# Mutating an antibody Fv against a SAM domain-containing protein

The target was a SAM domain-containing protein from Embryophyta: MYTALTLKAESVDNFLQSLGLEKYAITFQAEEVDMAALVHMTDEDLKAIGIPMGPRKKIILALETRI

The starting heavy (HC) and light (LC) variable domains, each numbered sequentially, were: VH: QVQLQQSGAELVRPGTSVKISCKASGYTFTDNIMGWVKQRPGHGLEWIGDILPKDGKTNYNEKFKGKATLTADTSSSTAYMQLSSLTSEDSAVYFCATRYDVEAYWGQGTTLTVSS VL: DIQMTQSSSSFSVSLGDRTTITCKASEDINYKLAWFQQKPGNAPRLLISGASVRLTGVPSRFSGSGSGKDYTLSITSLQTEDVATYYCQQTDSDPLTFGGGTKLEIK

Here is the predicted structure of the unmutated complex.
Amino acid sequence: MYTALTLKAESVDNFLQSLGLEKYAITFQAEEVDMAALVHMTDEDLKAIGIPMGPRKKIILALETRI
Amino acid sequence: QVQLQQSGAELVRPGTSVKISCKASGYTFTDNIMGWVKQRPGHGLEWIGDILPKDGKTNYNEKFKGKATLTADTSSSTAYMQLSSLTSEDSAVYFCATRYDVEAYWGQGTTLTVSS
Amino acid sequence: DIQMTQSSSSFSVSLGDRTTITCKASEDINYKLAWFQQKPGNAPRLLISGASVRLTGVPSRFSGSGSGKDYTLSITSLQTEDVATYYCQQTDSDPLTFGGGTKLEIK
């Protein structure tokens, strides 16, 4: 977990801002999700906290940084 | 336009070393992990390791420790993989690959043939 | 290391039909699963990341699903350009590991 996106985004707020998803920051704050937790969240986890499908796909793709 | 351009095919003798290059353009080379993958005929794909060019941090598949050495030159936006003590088992196509802007990009592959 | 097993090495499928390709991990990989397509002479192409999320430009006839250790790639309405070898890869833990591949052929 050390890609440019995750390294640049030292907080969940910064990560979301880099994707244009800053409006969802409060949702992650309310769930006390930090970057260490976020990198392990699945599509189901994101859905469970109420993130819409489009943003969930962006987040999942951005968290997968290795080949 | 993102591009990964690999160095050309190599024909080498056992016991020698080779250095394969992967020149990146069209994206922020320093900020994105570069992975290396081996493909032997009939053996599918094997992950060799990866490198973050910014700080040179590497992760290696244990199978390739001592065989492969990954480096990056940020001034030329070029990643390198050196393979040492070559044997016929090292004959393969080698790919570099990166994720950038939620997409994936691959080099064209470099064919290595180790022949006595 | 996490072993990735694709139980079928090849399938023969008719054009327009549906097929599924399976991939089993030796440990729970928590949706950290990618699917690649590779045609002869080419580099692999990433189709699906995070078990189910299609990359840009990947036709909607490709879909991924699964959880835990068991994942599938579904191809509906098979086209001639879909003839390829398909690999899964887990990205949950090092070393990153690929399945052995499944070659899709037209009968």

All structures and binding effects here were predicted by computation, and none was measured experimentally.

## 1. LC Asp94Glu

LC Asp94, in CDR-L3, formed a salt bridge with target Arg66. For the Asp94Glu mutant, the predicted strength of binding persisted, and the starting design remained the incumbent. Glutamate kept the bridge and packed against Arg66, while LC Leu96 lost contact with it. Either acid apparently suited this arginine.

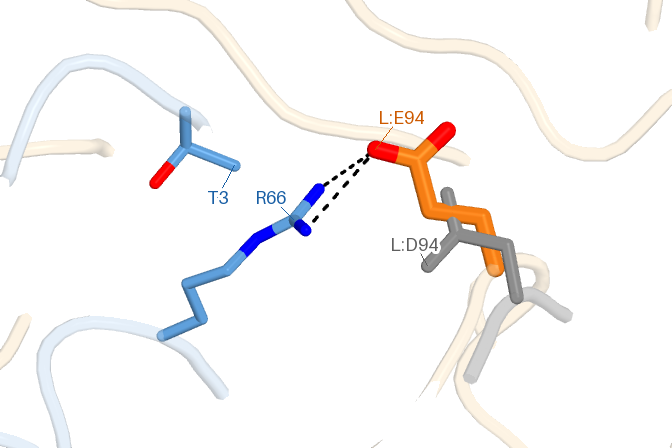
LC Asp94Glu is shown near target Thr3 and Arg66, with the old side chain gray, the new one orange and target residues blue. Here and below, any dashes link polar atoms that lie close in one sampled model; some don't hold up in repeat predictions, and the text doesn't count them.

## 2. LC Ser49Gly + Asp92Tyr

Framework LC Ser49 grazed target Leu61 and Glu64, and LC Asp92, in CDR-L3, had no consistent partner. Modelling suggested better binding, and the mutant became the incumbent. LC Gly49 still grazed Leu61, LC Tyr92 brushed target Tyr2, and HC Ile33 now packed against target Arg66. These modest changes did not reveal which mutation helped.

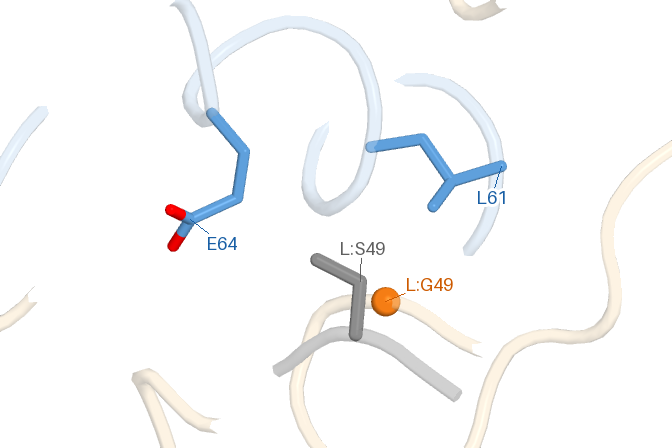
LC Ser49Gly is shown with target Leu61 and Glu64.

## 3. HC Ala97Thr + LC Arg54Tyr

HC Ala97, in CDR-H3, lay against target Ile67, while LC Arg54, in CDR-L2, skimmed target Leu61. The predicted outcome was a loss of binding, so the incumbent stayed. Threonine still met Ile67, now joined by LC Phe36 and Leu96, and tyrosine only skimmed target Lys57 and Leu61. The contacts did not explain the loss.

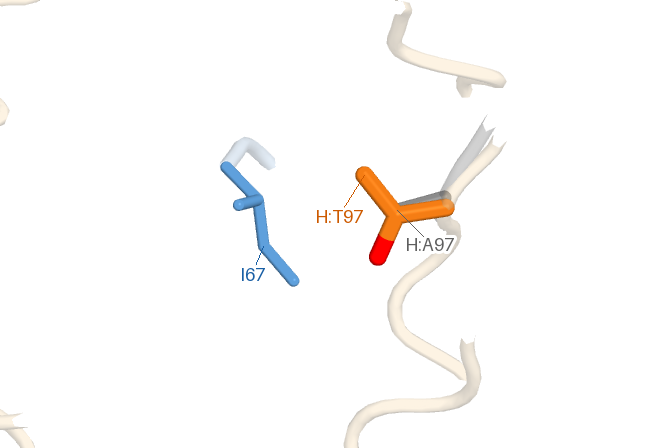
HC Ala97Thr is shown with target Ile67.

## 4. LC Tyr92Phe

LC Tyr92 made only glancing contact with target Tyr2. With phenylalanine there, the binder was predicted to be on par with the incumbent, which was retained. The ring had no lasting contact, and HC Ile33 left target Arg66. The hydroxyl evidently contributed little at this stage.

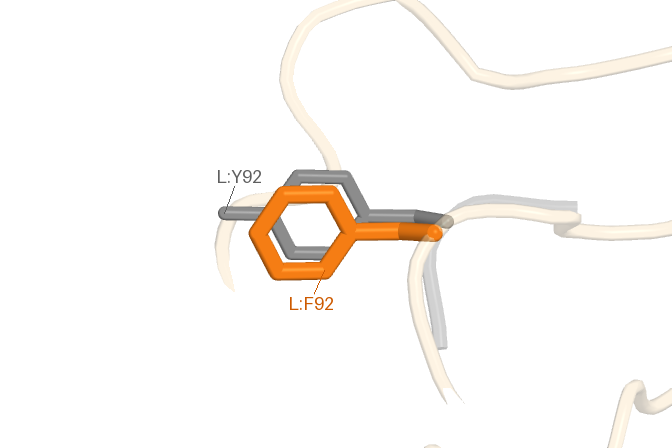
LC Tyr92Phe is shown, with no target residue close enough to draw.

## 5. HC Asp50Glu

HC Asp50, in CDR-H2, also formed a salt bridge with target Arg66. With Asp50Glu, the modelled complex seemed just as tightly bound, and the incumbent stood. The bridge survived, suggesting tolerance for a longer acid. LC Leu96 reached target Ile67, but HC Ile33 left Arg66 and LC Lys32 lost its salt bridge to target Glu64.

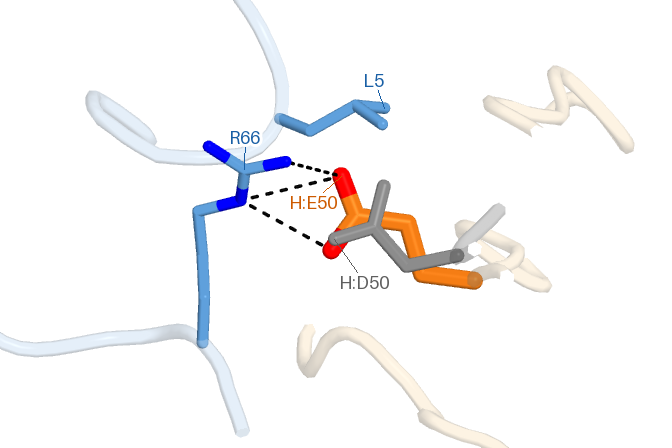
HC Asp50Glu is shown with target Leu5 and Arg66.

## 6. LC Val53Tyr + Asp94Ile

LC Val53, in CDR-L2, rested on the target's helical Lys57, Ile60 and Leu61, and LC Asp94 paired with target Arg66. For this mutant, computed binding strength held about level, leaving the incumbent in place. Tyrosine kept the helix contacts and hydrogen-bonded to target Asp43. Isoleucine gave up the salt bridge but packed against target Thr3 and Ala4, its backbone bonding to Thr3. These gains may have offset the lost bridge and the loss of HC Arg99's hydrogen bonds to the target backbone.

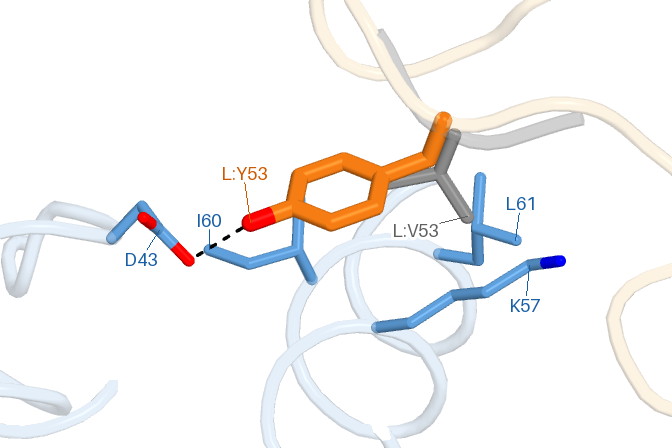
LC Val53Tyr is shown with target Asp43, Lys57, Ile60 and Leu61.

## 7. LC Asp94Glu + Leu96Trp

Both CDR-L3 residues engaged target Arg66, LC Asp94 by charge and LC Leu96 by packing. The calculation suggested far poorer binding, and the pair was discarded. Both replacements still met Arg66, but the binder shifted on the target. Since Asp94Glu alone had been tolerated earlier, the bulky tryptophan was the likelier cause.

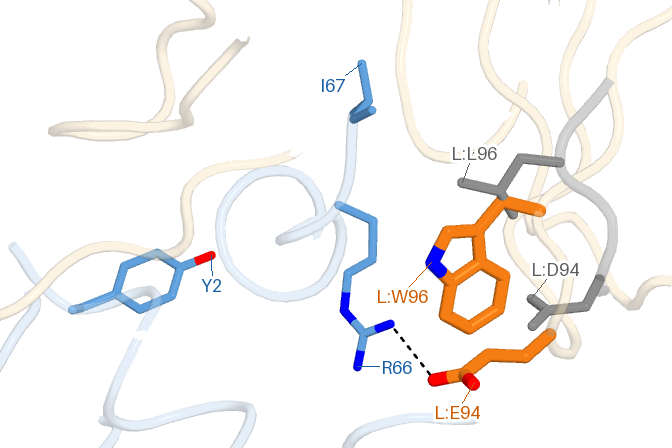
LC Asp94Glu + Leu96Trp is shown with target Tyr2, Arg66 and Ile67.

## 8. HC Arg99Tyr + LC Thr91Ser

HC Arg99, in CDR-H3, lay along target Glu64 through Ile67 and hydrogen-bonded to the backbone of Leu61 and Glu64. LC Thr91, in CDR-L3, also bonded to Glu64. The computed outcome was a large loss of binding, and neither mutation was kept. The binder moved, with tyrosine contacting only Leu61 and Thr65 and serine bonding to the Glu64 backbone. Reduced coverage of the target's C-terminal tail plausibly contributed, although the mutations' effects could not be separated.

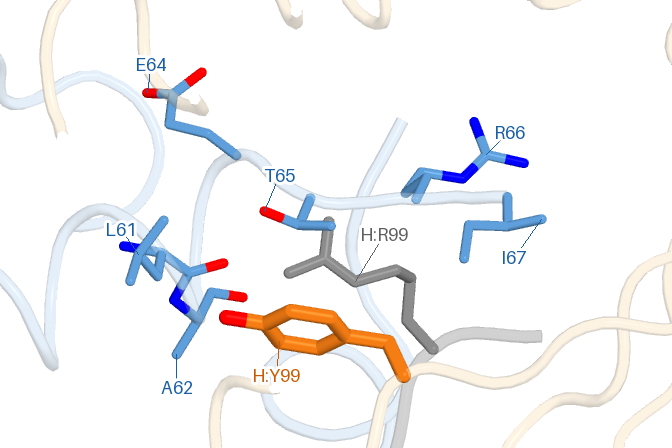
HC Arg99Tyr is shown with target Leu61, Ala62 and Glu64 through Ile67.

## 9. HC Arg99Asn

HC Arg99, with the same tail contacts and backbone bonds, was now mutated alone. Asparagine gave what was predicted to be a far poorer binder than the incumbent, and was rejected. It reached only target Thr65, and the binding orientation changed. As with tyrosine, the likely shortcoming was the absence of arginine's long, flexible chain tipped with several hydrogen-bond donors.

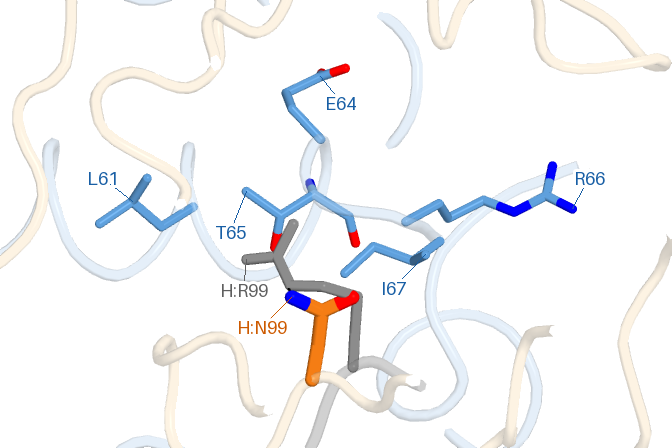
HC Arg99Asn is shown with target Leu61 and Glu64 through Ile67.

## 10. LC Tyr31His

LC Tyr31, in CDR-L1, packed against target Thr42. With Tyr31His, the modelled complex seemed more tightly bound, and this mutant became the incumbent. Histidine made the same contact. Its smaller polar ring may have fitted better beside the threonine loop, though no new interaction accounted for the gain.

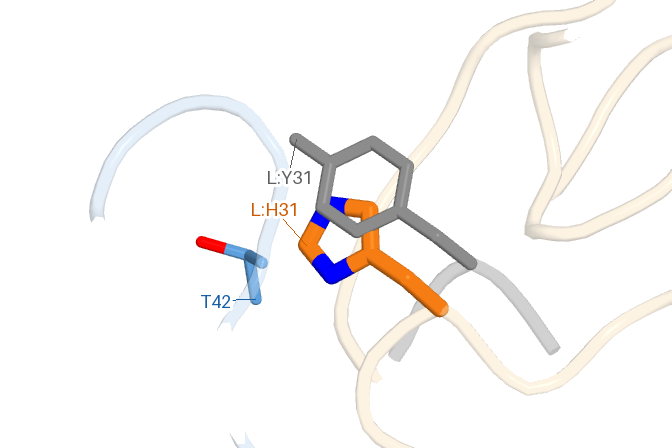
LC Tyr31His is shown with target Thr42.

## 11. HC Gly35Tyr + LC Leu96Ile

HC Gly35, in CDR-H1, just reached target Ile67, and LC Leu96 lay against target Arg66. For this mutant, predicted binding strength shrank sharply, so the incumbent stayed. Both replacements packed against Arg66, and tyrosine also against Ile67. However, the binder shifted, and Ile67 lost its contact with HC Ala97 and its backbone hydrogen bond to HC Trp47. Tyrosine may have crowded the tail, though isoleucine's branching could also have mattered.

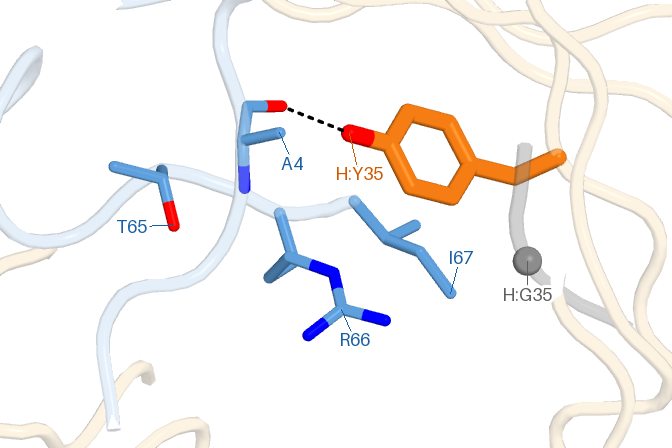
HC Gly35Tyr is shown with target Ala4, Thr65, Arg66 and Ile67.

## 12. LC His31Tyr + Val53Phe

LC His31 touched target Thr42, and LC Val53 covered target Lys57, Ile60 and Leu61. Modelling suggested poorer binding, and both mutations were dropped. Those contacts persisted and phenylalanine also reached target Asp43, but hydrogen bonds from HC Asn32 to target Lys8 and from LC Asn30 to target His40 disappeared. Undoing the favorable Tyr31His probably contributed, leaving phenylalanine's own effect uncertain.

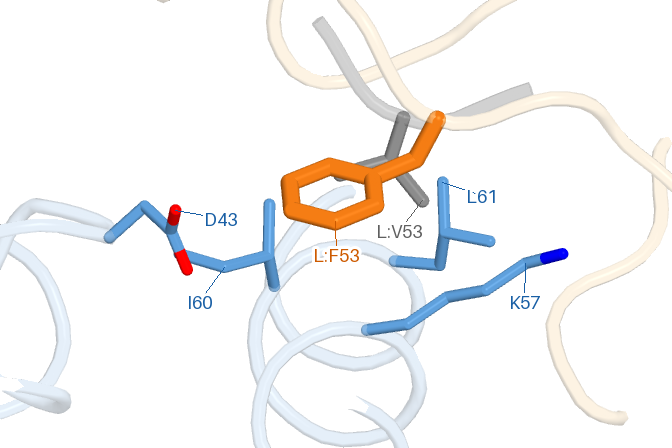
LC Val53Phe is shown with target Asp43, Lys57, Ile60 and Leu61.

## 13. LC Lys32Trp + Tyr92Leu

LC Lys32, in CDR-L1, hydrogen-bonded to the backbone of target Val39 and formed a salt bridge with target Glu64. LC Tyr92 grazed target Met1. The predicted outcome was a loss of binding, and the incumbent was retained. Tryptophan kept the hydrogen bond and packed against target Val39, Leu63 and Glu64, whose salt bridge passed to HC Arg99. Leucine found no stable partner. Losing either the lysine's charge or the tyrosine's ring could have been responsible.

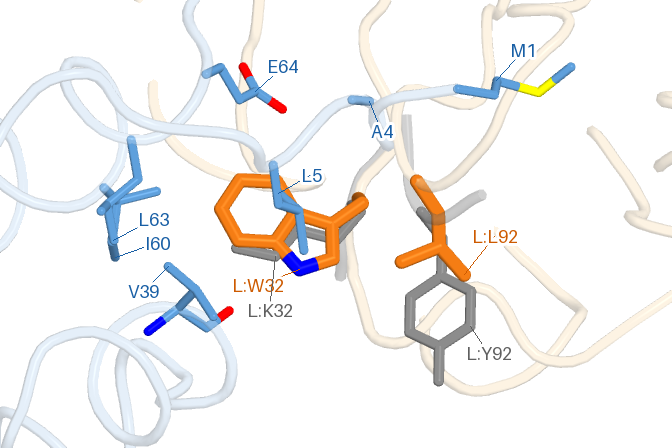
LC Lys32Trp + Tyr92Leu is shown with target Met1, Ala4, Leu5, Val39, Ile60, Leu63 and Glu64.

## 14. HC Leu52Asp + Val102Gln

HC Leu52, in CDR-H2, brushed target Leu5, and HC Val102, in CDR-H3, packed against target Leu61 and Ala62. The mutant was predicted to be a better binder than the incumbent and replaced it. Aspartate formed a salt bridge with target Lys8, glutamine lay against target Lys58 and Leu61, and LC Lys32 and Tyr92 now packed against target Tyr2. Charge pairing and a better-engaged target N-terminus plausibly outweighed the lost salt bridge between LC Lys32 and target Glu64, but neither mutation was tested alone.

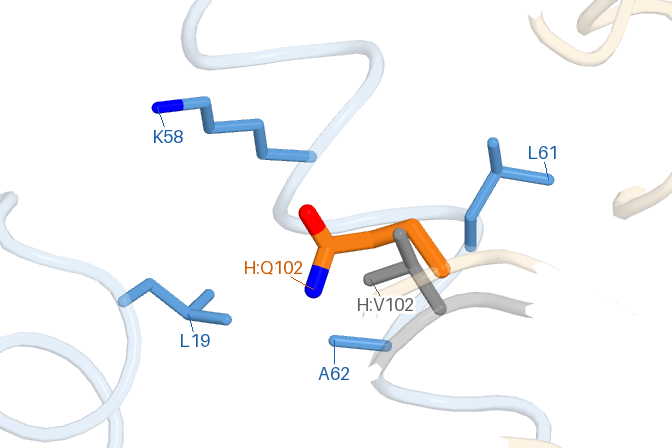
HC Val102Gln is shown with target Leu19, Lys58, Leu61 and Ala62.

## 15. LC Gly49Leu + Tyr92Leu

LC Gly49 skimmed target Ile60 and Leu61. LC Tyr92 now packed against target Met1 and Tyr2 and hydrogen-bonded to the backbone from Met1 through Ala4. With both leucines, the modelled complex seemed more loosely bound, and the incumbent stood. LC Leu49 packed against target Leu61 and Glu64, but LC Leu92 held no steady contact. Releasing the N-terminus was a plausible cost, as was added bulk at LC position 49.

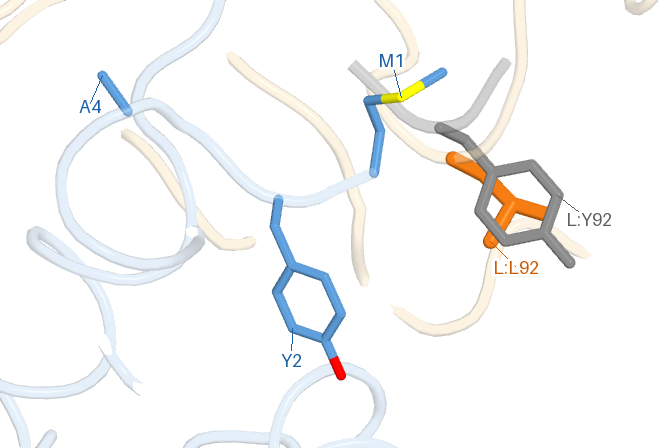
LC Tyr92Leu is shown with target Met1, Tyr2 and Ala4.

## 16. HC Asp52Glu + LC Gly49Arg

HC Asp52 paired with target Lys8, and LC Gly49 sat lightly against target Ile60 and Leu61. For this mutant, computed binding strength fell steeply, and the pair was discarded. Glutamate kept the Lys8 bridge and arginine added one to target Glu64, yet the binder shifted and HC Arg99 lost its bond to the Leu61 backbone. LC position 49 may have lacked room for arginine, although glutamate's effect was not isolated.

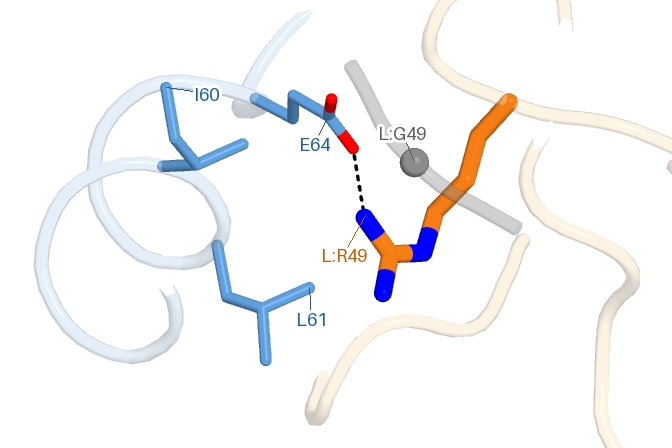
LC Gly49Arg is shown with target Ile60, Leu61 and Glu64.

## 17. LC Leu55Tyr + Tyr92Gly

LC Leu55, in CDR-L2, packed against target Leu61, while LC Tyr92 held target Met1 through Ala4. The calculation suggested poorer binding, so the incumbent stayed. LC Tyr55 kept the Leu61 contact, but glycine made only a backbone hydrogen bond to target Tyr2. Loss of the ring at LC position 92 was a likely contributor, though it again came with another mutation.

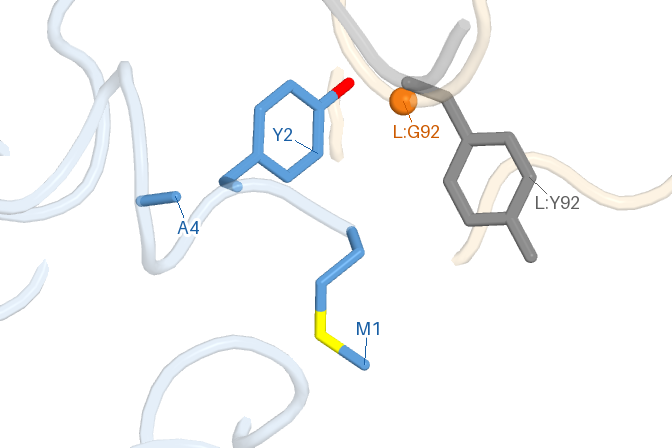
LC Tyr92Gly is shown with target Met1, Tyr2 and Ala4.

## What the predictions favored

The best design was mutant 14, carrying HC Leu52Asp + Val102Gln and LC Tyr31His + Ser49Gly + Asp92Tyr. It was predicted to bind far better than the starting design, through a confidently modelled interface.

Its sequence was: VH: QVQLQQSGAELVRPGTSVKISCKASGYTFTDNIMGWVKQRPGHGLEWIGDIDPKDGKTNYNEKFKGKATLTADTSSSTAYMQLSSLTSEDSAVYFCATRYDQEAYWGQGTTLTVSS VL: DIQMTQSSSSFSVSLGDRTTITCKASEDINHKLAWFQQKPGNAPRLLIGGASVRLTGVPSRFSGSGSGKDYTLSITSLQTEDVATYYCQQTYSDPLTFGGGTKLEIK

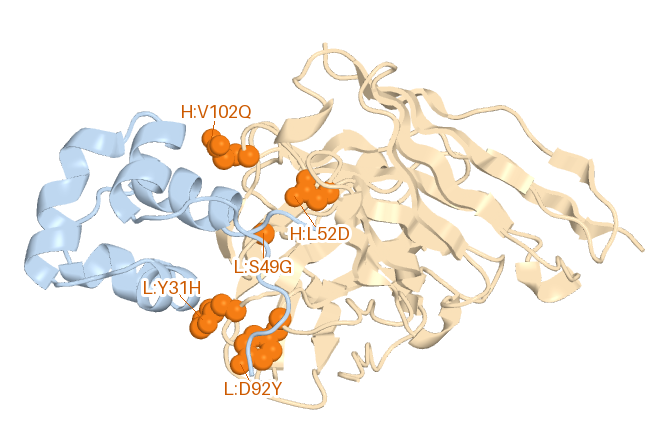
The final complex is shown with the target pale blue, the binder pale orange and the side chains that differ from the start as orange spheres.

At the target's C-terminal tail, the predictions favored arginine at HC 99, the clearest requirement. Target Arg66 was paired with acids at HC 50 and LC 94, either aspartate or glutamate, although the LC 94 acid could be traded for other contacts. LC Leu96 packed against Arg66, LC Thr91 bonded to target Glu64, and HC Trp47, Ala97 and Trp106 held target Ile67.

At the target's N-terminal end, the favored design placed an acid at HC 52 opposite Lys8 and an aromatic ring at LC 92 beside Met1 and Tyr2. The target helix around Leu61 was covered by aliphatic LC Val53 and Leu55 and by HC Gln102. LC Lys32 bonded to the backbone of target Val39, and histidine was preferred to tyrosine at LC 31, beside target Thr42.

The predictions argued against replacing HC Arg99 and, less certainly because the mutations came in pairs, against removing the ring at LC 92 or adding bulk at HC 35, LC 49 or LC 96. Extra contacts did not compensate when the binder was displaced from its original seat on the target.